# Walking Through Variants of a Two-Helix Minibinder Against a DUF4097 Domain-Containing Protein

The target is a DUF4097 domain-containing protein, and the sequence used here may be one domain of it.

Target sequence: MFFSKNEEDKAKLVNEVLSKDSFDKLNIELIDIDLKVESGNSFEIHYRGPLDEKPSVEFKNDGLEVKEPKVDRKHGKFWKKGFIEVNLVSHNDSGNLVVTVPDGHHLSEVKTTTVSGDTDIKNLIVDSLAVFVANGDINLNKGQYDEVKLTTTSGDIDLKKVAVRQGKVKLTSGDSKIEDSTVFDELKVSTTSGDNLVKDVKVAQYRLSTLSGDNSLFGKNGSTEKVNSANGEGTIILSTLSGDNTVK

The binder is a 65-residue minibinder built from two helices joined by a loop.

Starting design: MSSEEDKEREKELEEIMKSLDKLMDVFEKAKKKGKLGSDAFYKEIKKGMAEHAESLKKFLEASKK

Predicted starting complex, target first:
Amino acid sequence: MFFSKNEEDKAKLVNEVLSKDSFDKLNIELIDIDLKVESGNSFEIHYRGPLDEKPSVEFKNDGLEVKEPKVDRKHGKFWKKGFIEVNLVSHNDSGNLVVTVPDGHHLSEVKTTTVSGDTDIKNLIVDSLAVFVANGDINLNKGQYDEVKLTTTSGDIDLKKVAVRQGKVKLTSGDSKIEDSTVFDELKVSTTSGDNLVKDVKVAQYRLSTLSGDNSLFGKNGSTEKVNSANGEGTIILSTLSGDNTVK
Amino acid sequence: MSSEEDKEREKELEEIMKSLDKLMDVFEKAKKKGKLGSDAFYKEIKKGMAEHAESLKKFLEASKK
């Protein structure tokens, strides 16, 4: 057996339905579990991953709260040496959590916080969506959102085929992409280091700002502002300190 | 764990987002005043990045306890 101490510390893997309860508000707090929240046939929260990282589910504050437990030093994933972490913790060994709500179900609030892992949200109807990821990507595909607040400090944020009234998208290091989407009031994207791309989005106004990098607006390099009221009423604002802003 | 640790984690999360907003405000204000490239501007950007990095560090520490 050439697996040293690592096999003795490995947690059992489980594949469990954690809840079938209905909810209108959802609060999720994860550490290193990948998250998917999607529409489907019914309410379900399904976990696959290490038993000792299995999230708790609790109904309180008029909503469902899902929290990954903090693991002590025996489990120790965050405190192990880098080479051990590379060999033990792969994407295939990471936990994942899938939250399903009925198609067309209206959620008043969805708040998610993840330290390390991706968050994928598909085809929801949400009044207030707030997603924070320290290390990982945020992807929204389809759905209708009255207000969005998306933040990653290291990773990418992609929006595709979404309808948003207003929102803020913030990245420290990474790229944003918004494509084939609708913005009714205002969507502001702010990046410290990375590129912002908007493609196939019809809004009345664009504003682009970069400290160090290039702006390109419908093929015109250096162009930073365009107003076309025939494209609707919304505004998209792209700001980056270091990187490019492109609208096409 | 404790509700005090949960409150500290949430506080540092808010500080991460606030520090990003402050950093972008520094950029936009300097742009409006035509002061991009000044020593004062770069000093403020450097300070803002340091504040953001410190908030992220504290959030990670509060999350890993």
């Amino acid at each position: 057996m050439f697996f040293s101490k690592n096999e003795e510390d490995k947690a059992k893997l489980v594949n469990e339905v954690l809840s079938k309860d209905s909810f209108d508000k959802l609060n999720i707090e994860l550490i290193d579990i990948d998250l998917k929240v999607e529409s489907g046939n019914s309410f379900e929260i399904h976990y696959r991953g290490p038993l000792d990282e299995k999230p708790s589910v609790e109904f309180k504050n008029d909503g469902l709260e899902v929290k990954e437990p903090k693991v002590d030093r025996k489990h120790g994933k965050f405190w192990k040496k880098g080479f051990i972490e590379v060999n033990l913790v792969s994407h295939n060994d990471s936990g994942n959590l899938v939250v399903t709500v009925p198609d067309g179900h209206h959620l008043s609030e969805v708040k998610t916080t993840t330290v390390s892992g991706d968050t994928d949200i598909k085809n929801l109807i949400v009044d207030s969506l707030a997603v924070f990821v320290a290390n990982g990507d945020i992807n929204l595909n389809k759905g209708q959102y009255d207000e969005v607040k998306l933040t990653t400090t290291s990773g990418d944020i992609d929006l595709k085929k979404v309808a948003v009234r207003q929102g803020k998208v913030k990245l420290t290091s990474g790229d944003s992409k918004i494509e084939d989407s609708t913005v009714f009031d205002e969507l502001k994207v702010s990046t410290t280091s990375g590129d912002n791309l908007v493609k196939d989005v019809k809004v009345a106004q664009y504003r682009l700002s970069t400290l160090s990098g290039d702006n390109s607006l419908f093929g015109k390099n250096g162009s930073t502002e365009k107003v076309n009221s025939a494209n609707g009423e919304g505004t998209i604002i792209l700001s980056t300190l270091s990187g490019d802003n492109t609208v096409k | 764990m404790s509700s005090e640790e949960d409150k500290e984690r949430e506080k540092e999360l808010e500080e991460i987002m606030k520090s990003l907003d402050k950093l972008m405000d520094v950029f936009e204000k300097a742009k409006k005043k035509g002061k991009l490239g000044s020593d004062a501007f770069y000093k403020e950007i450097k300070k803002g990045m340091a504040e953001h990095a410190e908030s992220l560090k504290k959030f990670l520490e509060a999350s890993k306890k």

Every structure and every binding effect described here was computed; none was measured at the bench.

In the starting model, the binder lay across target strands and loops rich in threonine, serine and lysine. On helix 1, the binder's E5, E10 and D21 paired with the target's lysines K70, K111 and K170, while R9 paired with the target's E29. Between these charges sat greasy side chains: L13 and I16 against the target's F132, and M24 and F27 near its S190, S209, T210, L211 and L241. Helix 2 added F59 against T113, V115 and F132, H52 at T172, and L56 at T153. This design was the first baseline. Each variant below was built on the baseline of its moment.

1. The first variant combined three mutations, L13M, F59H and S63D. In the baseline, L13 packed on the target's F132, F59 packed on T113, V115 and F132, and S63 only grazed I31, K70 and V115. As a result of L13M, F59H and S63D together, predicted affinity toward the target was largely lost, and the baseline stayed as it was. The model could no longer place the binder with confidence, so there were no new contacts to read. Putting a more polar ring at 59 may have hurt, but this variant could not separate the three changes.

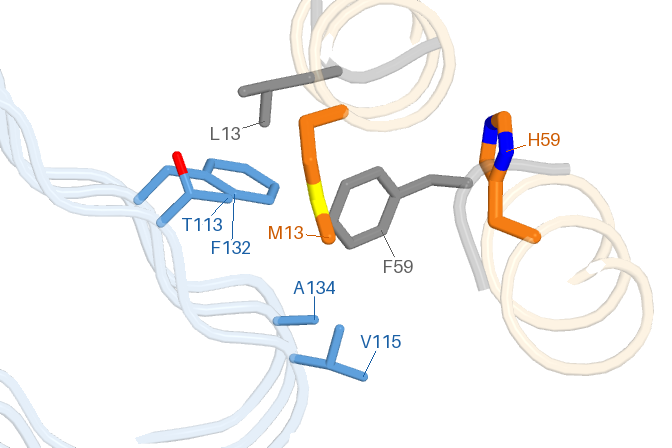
Close-up of L13M and F59H near the target's T113, V115, F132 and A134, with the old side chains in gray, the new ones in orange and the target's residues in blue. The close-ups each come from a single predicted structure, whose polar contacts are dashed; the description keeps to bonds found in a majority of the models.

2. The next variant carried F59L alone. F59, on helix 2, still packed on the target's T113, V115 and F132. The F59L variant showed far poorer predicted binding, and the baseline was kept. Again the model found no placement it could trust. Leucine is nonpolar but smaller than phenylalanine and has no ring, so the likely inference is that this patch needs the full aromatic side chain, not just something greasy.

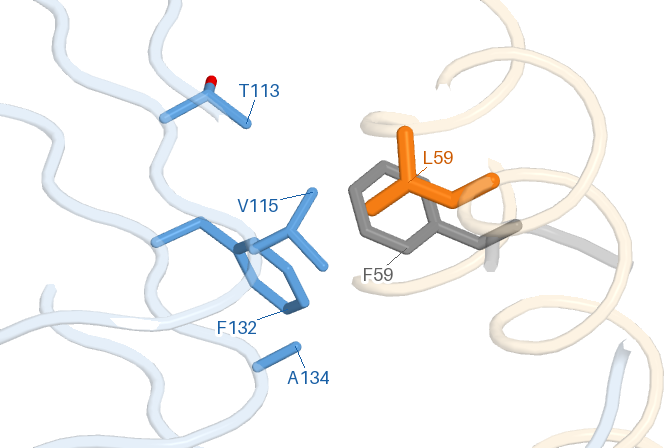
Close-up of F59L near the target's T113, V115, F132 and A134.

3. Attention moved to helix 1 with L23V. L23 sat at the margin of the interface, just brushing the target's T192. After L23V, the binder was predicted to bind tighter, and the mutation was carried into the baseline. V23 itself made only slight contact with T192 and L241. Elsewhere, L13 now also packed on T113, while F59 gave up its contact with that same residue. Such small exchanges do not clearly explain the gain.

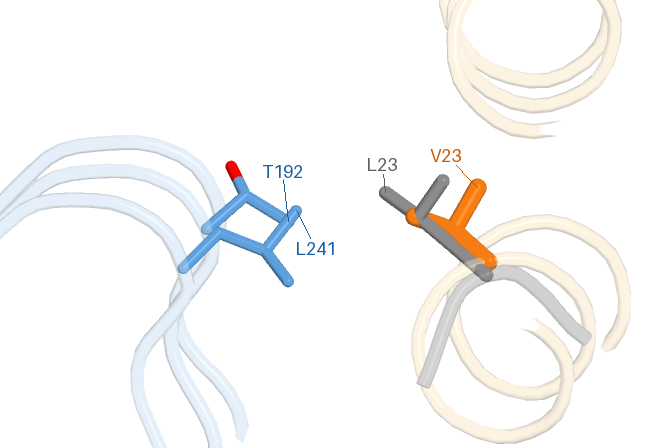
Close-up of L23V near the target's T192 and L241.

4. H52F changed a helix 2 residue that both hydrogen-bonded to and packed on the target's T172. As a result of H52F, predicted affinity toward the target was largely lost, so H52 stayed in the baseline. F52 packed on T153 and T172, but the whole binder shifted in the model: M24 lost S239 and L241, and M49 lost T192. Phenylalanine's side chain cannot hydrogen-bond as histidine's can, which probably matters beside a threonine.

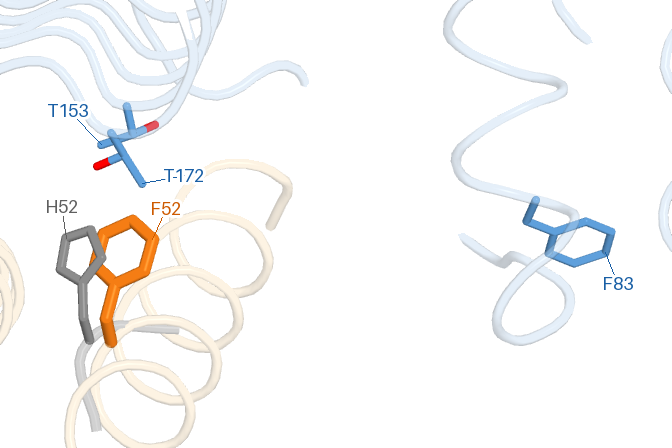
Close-up of H52F near the target's F83, T153 and T172.

5. L13Y returned to the middle of helix 1, where L13 now packed on the target's T113 and F132. The L13Y variant showed far poorer predicted binding, and the baseline did not change. No reliable placement emerged, so the fate of Y13 cannot be described. Tyrosine is bulkier than leucine and carries a polar hydroxyl; either feature may have been unwelcome at a spot that leucine already filled.

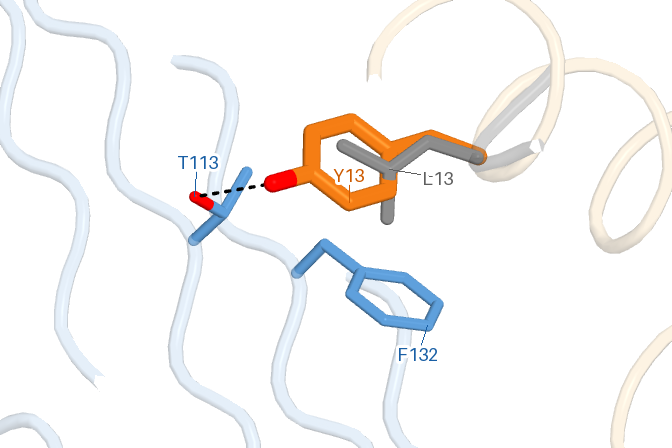
Close-up of L13Y near the target's T113 and F132.

6. L20F enlarged another helix 1 side chain. L20 packed only on the target's K170. After L20F, the binder was predicted to bind tighter, and F20 joined V23 in the baseline. The new ring packed on K170, L171, S190 and T192. The likely reason is size: phenylalanine offers more nonpolar surface than leucine and here covered more of the target.

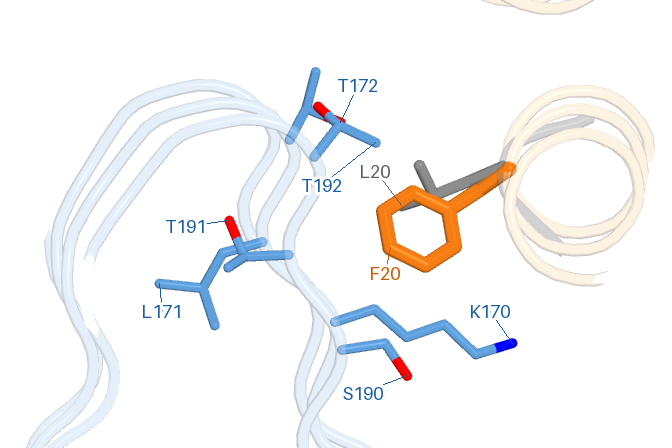
Close-up of L20F near the target's K170, L171, T172, S190, T191 and T192.

7. E28D shortened an acidic side chain near the end of helix 1, where E28 hydrogen-bonded to the target's S239. As a result of E28D, predicted affinity toward the target was neither gained nor lost, and E28 remained. D28 formed a salt bridge with the target's K188 instead. One polar contact had replaced another, which may be why the change was roughly neutral.

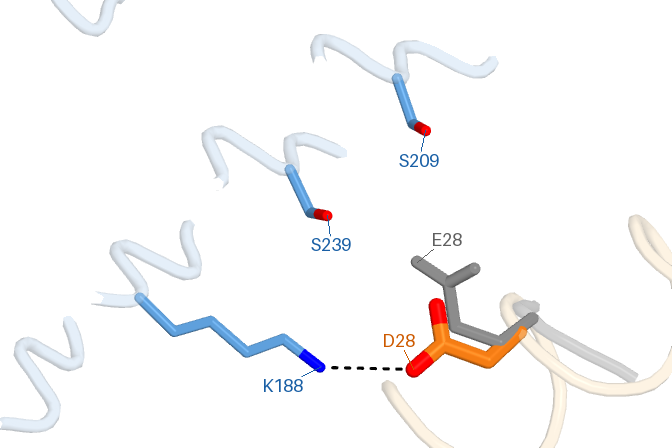
Close-up of E28D near the target's K188, S209 and S239.

8. This variant joined D6L, F20E and H52Q. In the baseline, D6 made a salt bridge with the target's K67 but sat close to its E29, a residue of like charge. F20 packed on K170, L171, S190 and T192, and H52 hydrogen-bonded to and packed on T172. The D6L, F20E and H52Q variant showed far poorer predicted binding, and none of the three was kept. The model lost its confident placement. Trading F20's nonpolar ring for a charged chain is one plausible cause, but the blame cannot be divided.

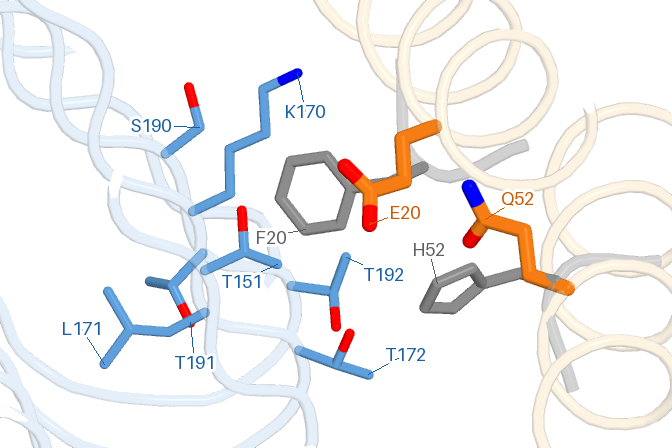
Close-up of F20E and H52Q, with the variant laid onto the earlier design's pose, near the target's T151, K170, L171, T172, S190, T191 and T192.

9. D6E tested position 6 alone, lengthening the side chain but keeping its negative charge. D6 still bridged to the target's K67 with E29 close by. After D6E, the binder was predicted to bind about as before, and D6 stayed. E6 held the salt bridge with K67 and no longer crowded E29, while L36, in the loop, lost its packing on L211. Keeping the charge that pairs with K67 probably accounts for much of the similarity.

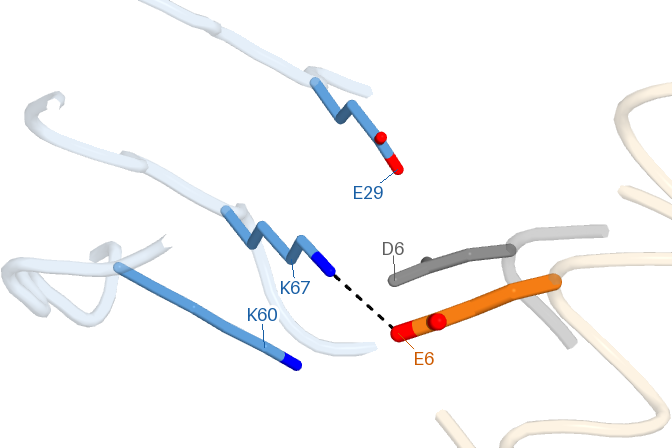
Close-up of D6E near the target's E29, K60 and K67.

10. Position 6 changed again, now as D6S, alongside L56I and A62V on helix 2. D6 had the same mixed surroundings, K67 and E29. L56 packed on the target's W79, I84 and T153, and A62 hydrogen-bonded to K70 through its backbone. As a result of D6S, L56I and A62V together, predicted affinity toward the target was gained, and all three entered the baseline. S6 hydrogen-bonded to both E29 and K67, I56 kept only T153, and V62 kept its backbone bond. Nearby, M1 now packed on E29 and paired with E68 backbone to backbone, and E5 packed on K70. Removing a negative charge beside E29 may have helped, though the three mutations were never separated.

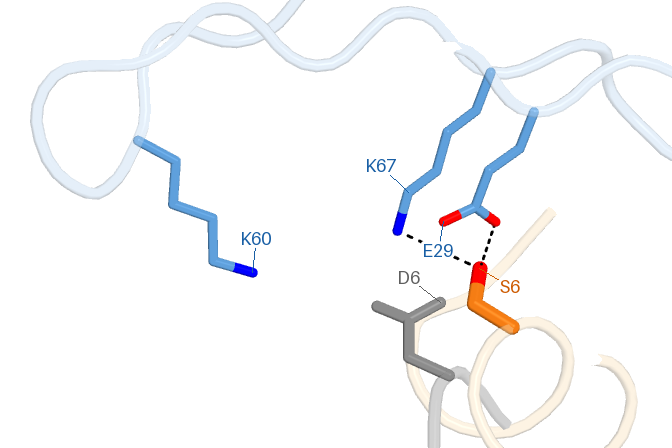
Close-up of D6S near the target's E29, K60 and K67.

11. M49L exchanged one nonpolar side chain for another on helix 2, where M49 packed on the target's T192. The M49L variant showed essentially unchanged predicted binding, so M49 stayed. L49 packed on T192 and L241, and the neighboring I45 also reached L241. The extra contacts brought no clear gain; the two side chains are alike in size and polarity, which fits a neutral result.

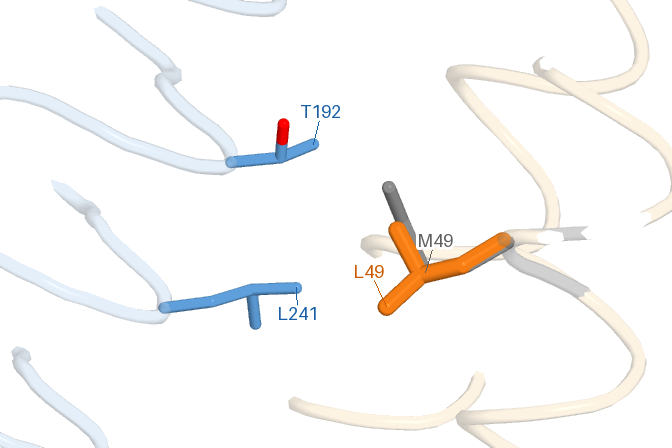
Close-up of M49L near the target's T192 and L241.

12. S3D placed a negative charge near the start of helix 1, where S3 just grazed the target's K67. After S3D, the binder was predicted to bind about as before, and S3 was retained. D3 formed salt bridges with K60 and K67. Opposite charges met as expected, yet the contacts do not show why this earned nothing.

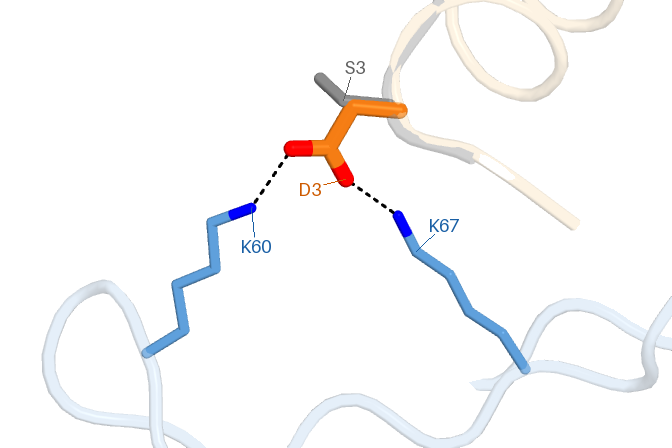
Close-up of S3D near the target's K60 and K67.

13. S2T, R9M and M49L were made together. S2 had no steady contact with the target. R9 packed on T113 and its side chain hydrogen-bonded to the backbone of L30 and T113, while M49 packed on T192. As a result of S2T, R9M and M49L, predicted affinity toward the target was neither gained nor lost, and the baseline held. T2 still touched nothing steadily, M9 only skimmed T113 and V115, and L49 packed on T192 and L241, with I45 again reaching L241. Methionine cannot replace arginine's hydrogen bonds, but their loss carried no visible net cost in this combination.

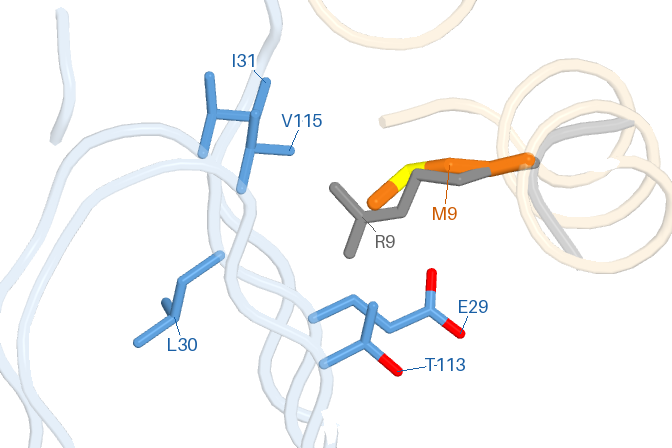
Close-up of R9M near the target's E29, L30, I31, T113 and V115.

14. L60F enlarged a helix 2 side chain that lightly touched the target's V115, A134 and N135. The L60F variant showed largely unchanged predicted binding, and L60 stayed. F60 packed more firmly on V115 and A134, but M1 lost its packing on E29. The larger ring's added contact may have been offset by that loss.

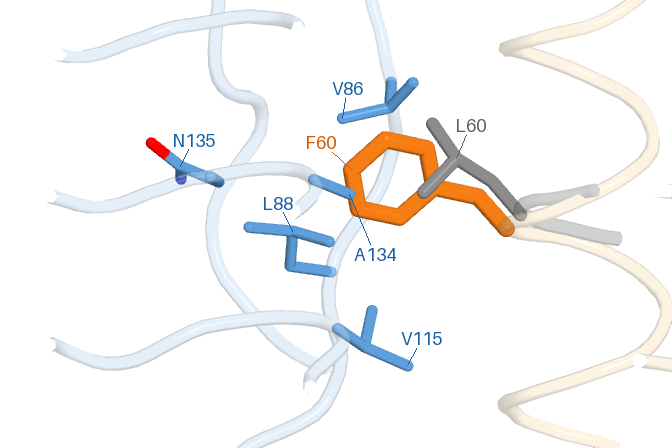
Close-up of L60F near the target's V86, L88, V115, A134 and N135.

15. S6K, D21E and F27R came as a set on helix 1. S6 hydrogen-bonded to the target's E29 and K67, D21 formed a salt bridge with K170, and F27 packed on S209, T210, L211 and L241. After S6K, D21E and F27R, the binder was predicted to bind far more loosely, and the baseline was untouched. No trustworthy placement remained. Replacing F27's nonpolar ring with a charged arginine is a likely contributor, but the set does not isolate it.

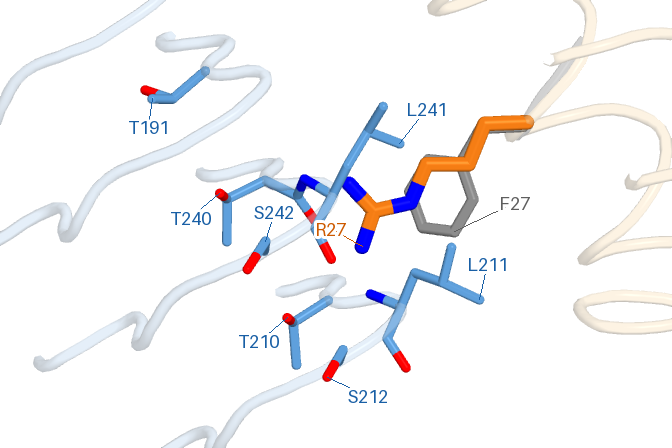
Close-up of F27R, with the variant laid onto the earlier design's pose, near the target's T191, T210, L211, S212, T240, L241 and S242.

16. S19T altered a helix 1 residue with no steady contact to the target. As a result of S19T, predicted affinity toward the target was neither gained nor lost, and S19 stayed. T19 made no steady contact either, so a small change away from the interface plausibly had little to act on.

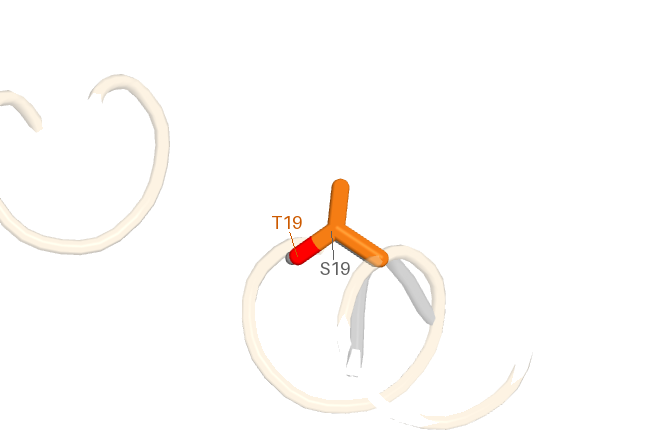
Close-up of S19T, with no target residue close enough to be drawn.

The overall best was therefore the baseline set by the D6S, L56I and A62V variant, which also carried L23V and L20F. It was predicted to bind far better than the starting design, with a confidently modelled interface.

Final design: MSSEESKEREKELEEIMKSFDKVMDVFEKAKKKGKLGSDAFYKEIKKGMAEHAESIKKFLEVSKK

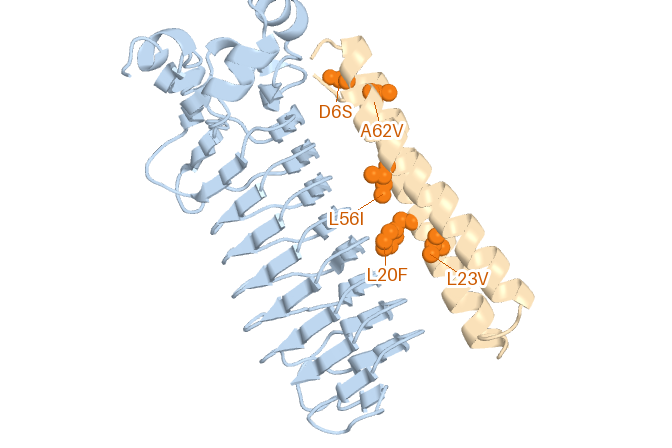
The whole final complex, with the target in pale blue, the binder in pale orange and the side chains that differ from the start as orange spheres.

What does this target want from a binder? The predictions favor nonpolar side chains along the middle of the interface, fitted closely to their places. Facing the target's T113, V115 and F132, position 59 called for phenylalanine: leucine alone failed, and histidine failed in company. Position 13 suited leucine, with tyrosine clearly worse alone. Position 20 favored phenylalanine over leucine, beside K170, L171, S190 and T192. F27 probably belongs with them, near L211 and L241, though its only replacement came with other mutations.

Polar residues matter where they meet a partner. At T172, histidine at position 52 was favored over phenylalanine; glutamine was tried only in a failed combination. Acidic E10 and D21 suit the lysines K111 and K170, though neither was tested alone. Near E29 and K67, serine at position 6 appeared in the best design, but its own share of the gain is unknown.

Other positions were more forgiving. M49 tolerated leucine, E28 tolerated aspartate, and S3 gained nothing from a new charge. The predictions advise against shrinking F59, enlarging L13 or swapping H52 for a ring that cannot hydrogen-bond. They also caution that added contacts alone do not promise tighter binding.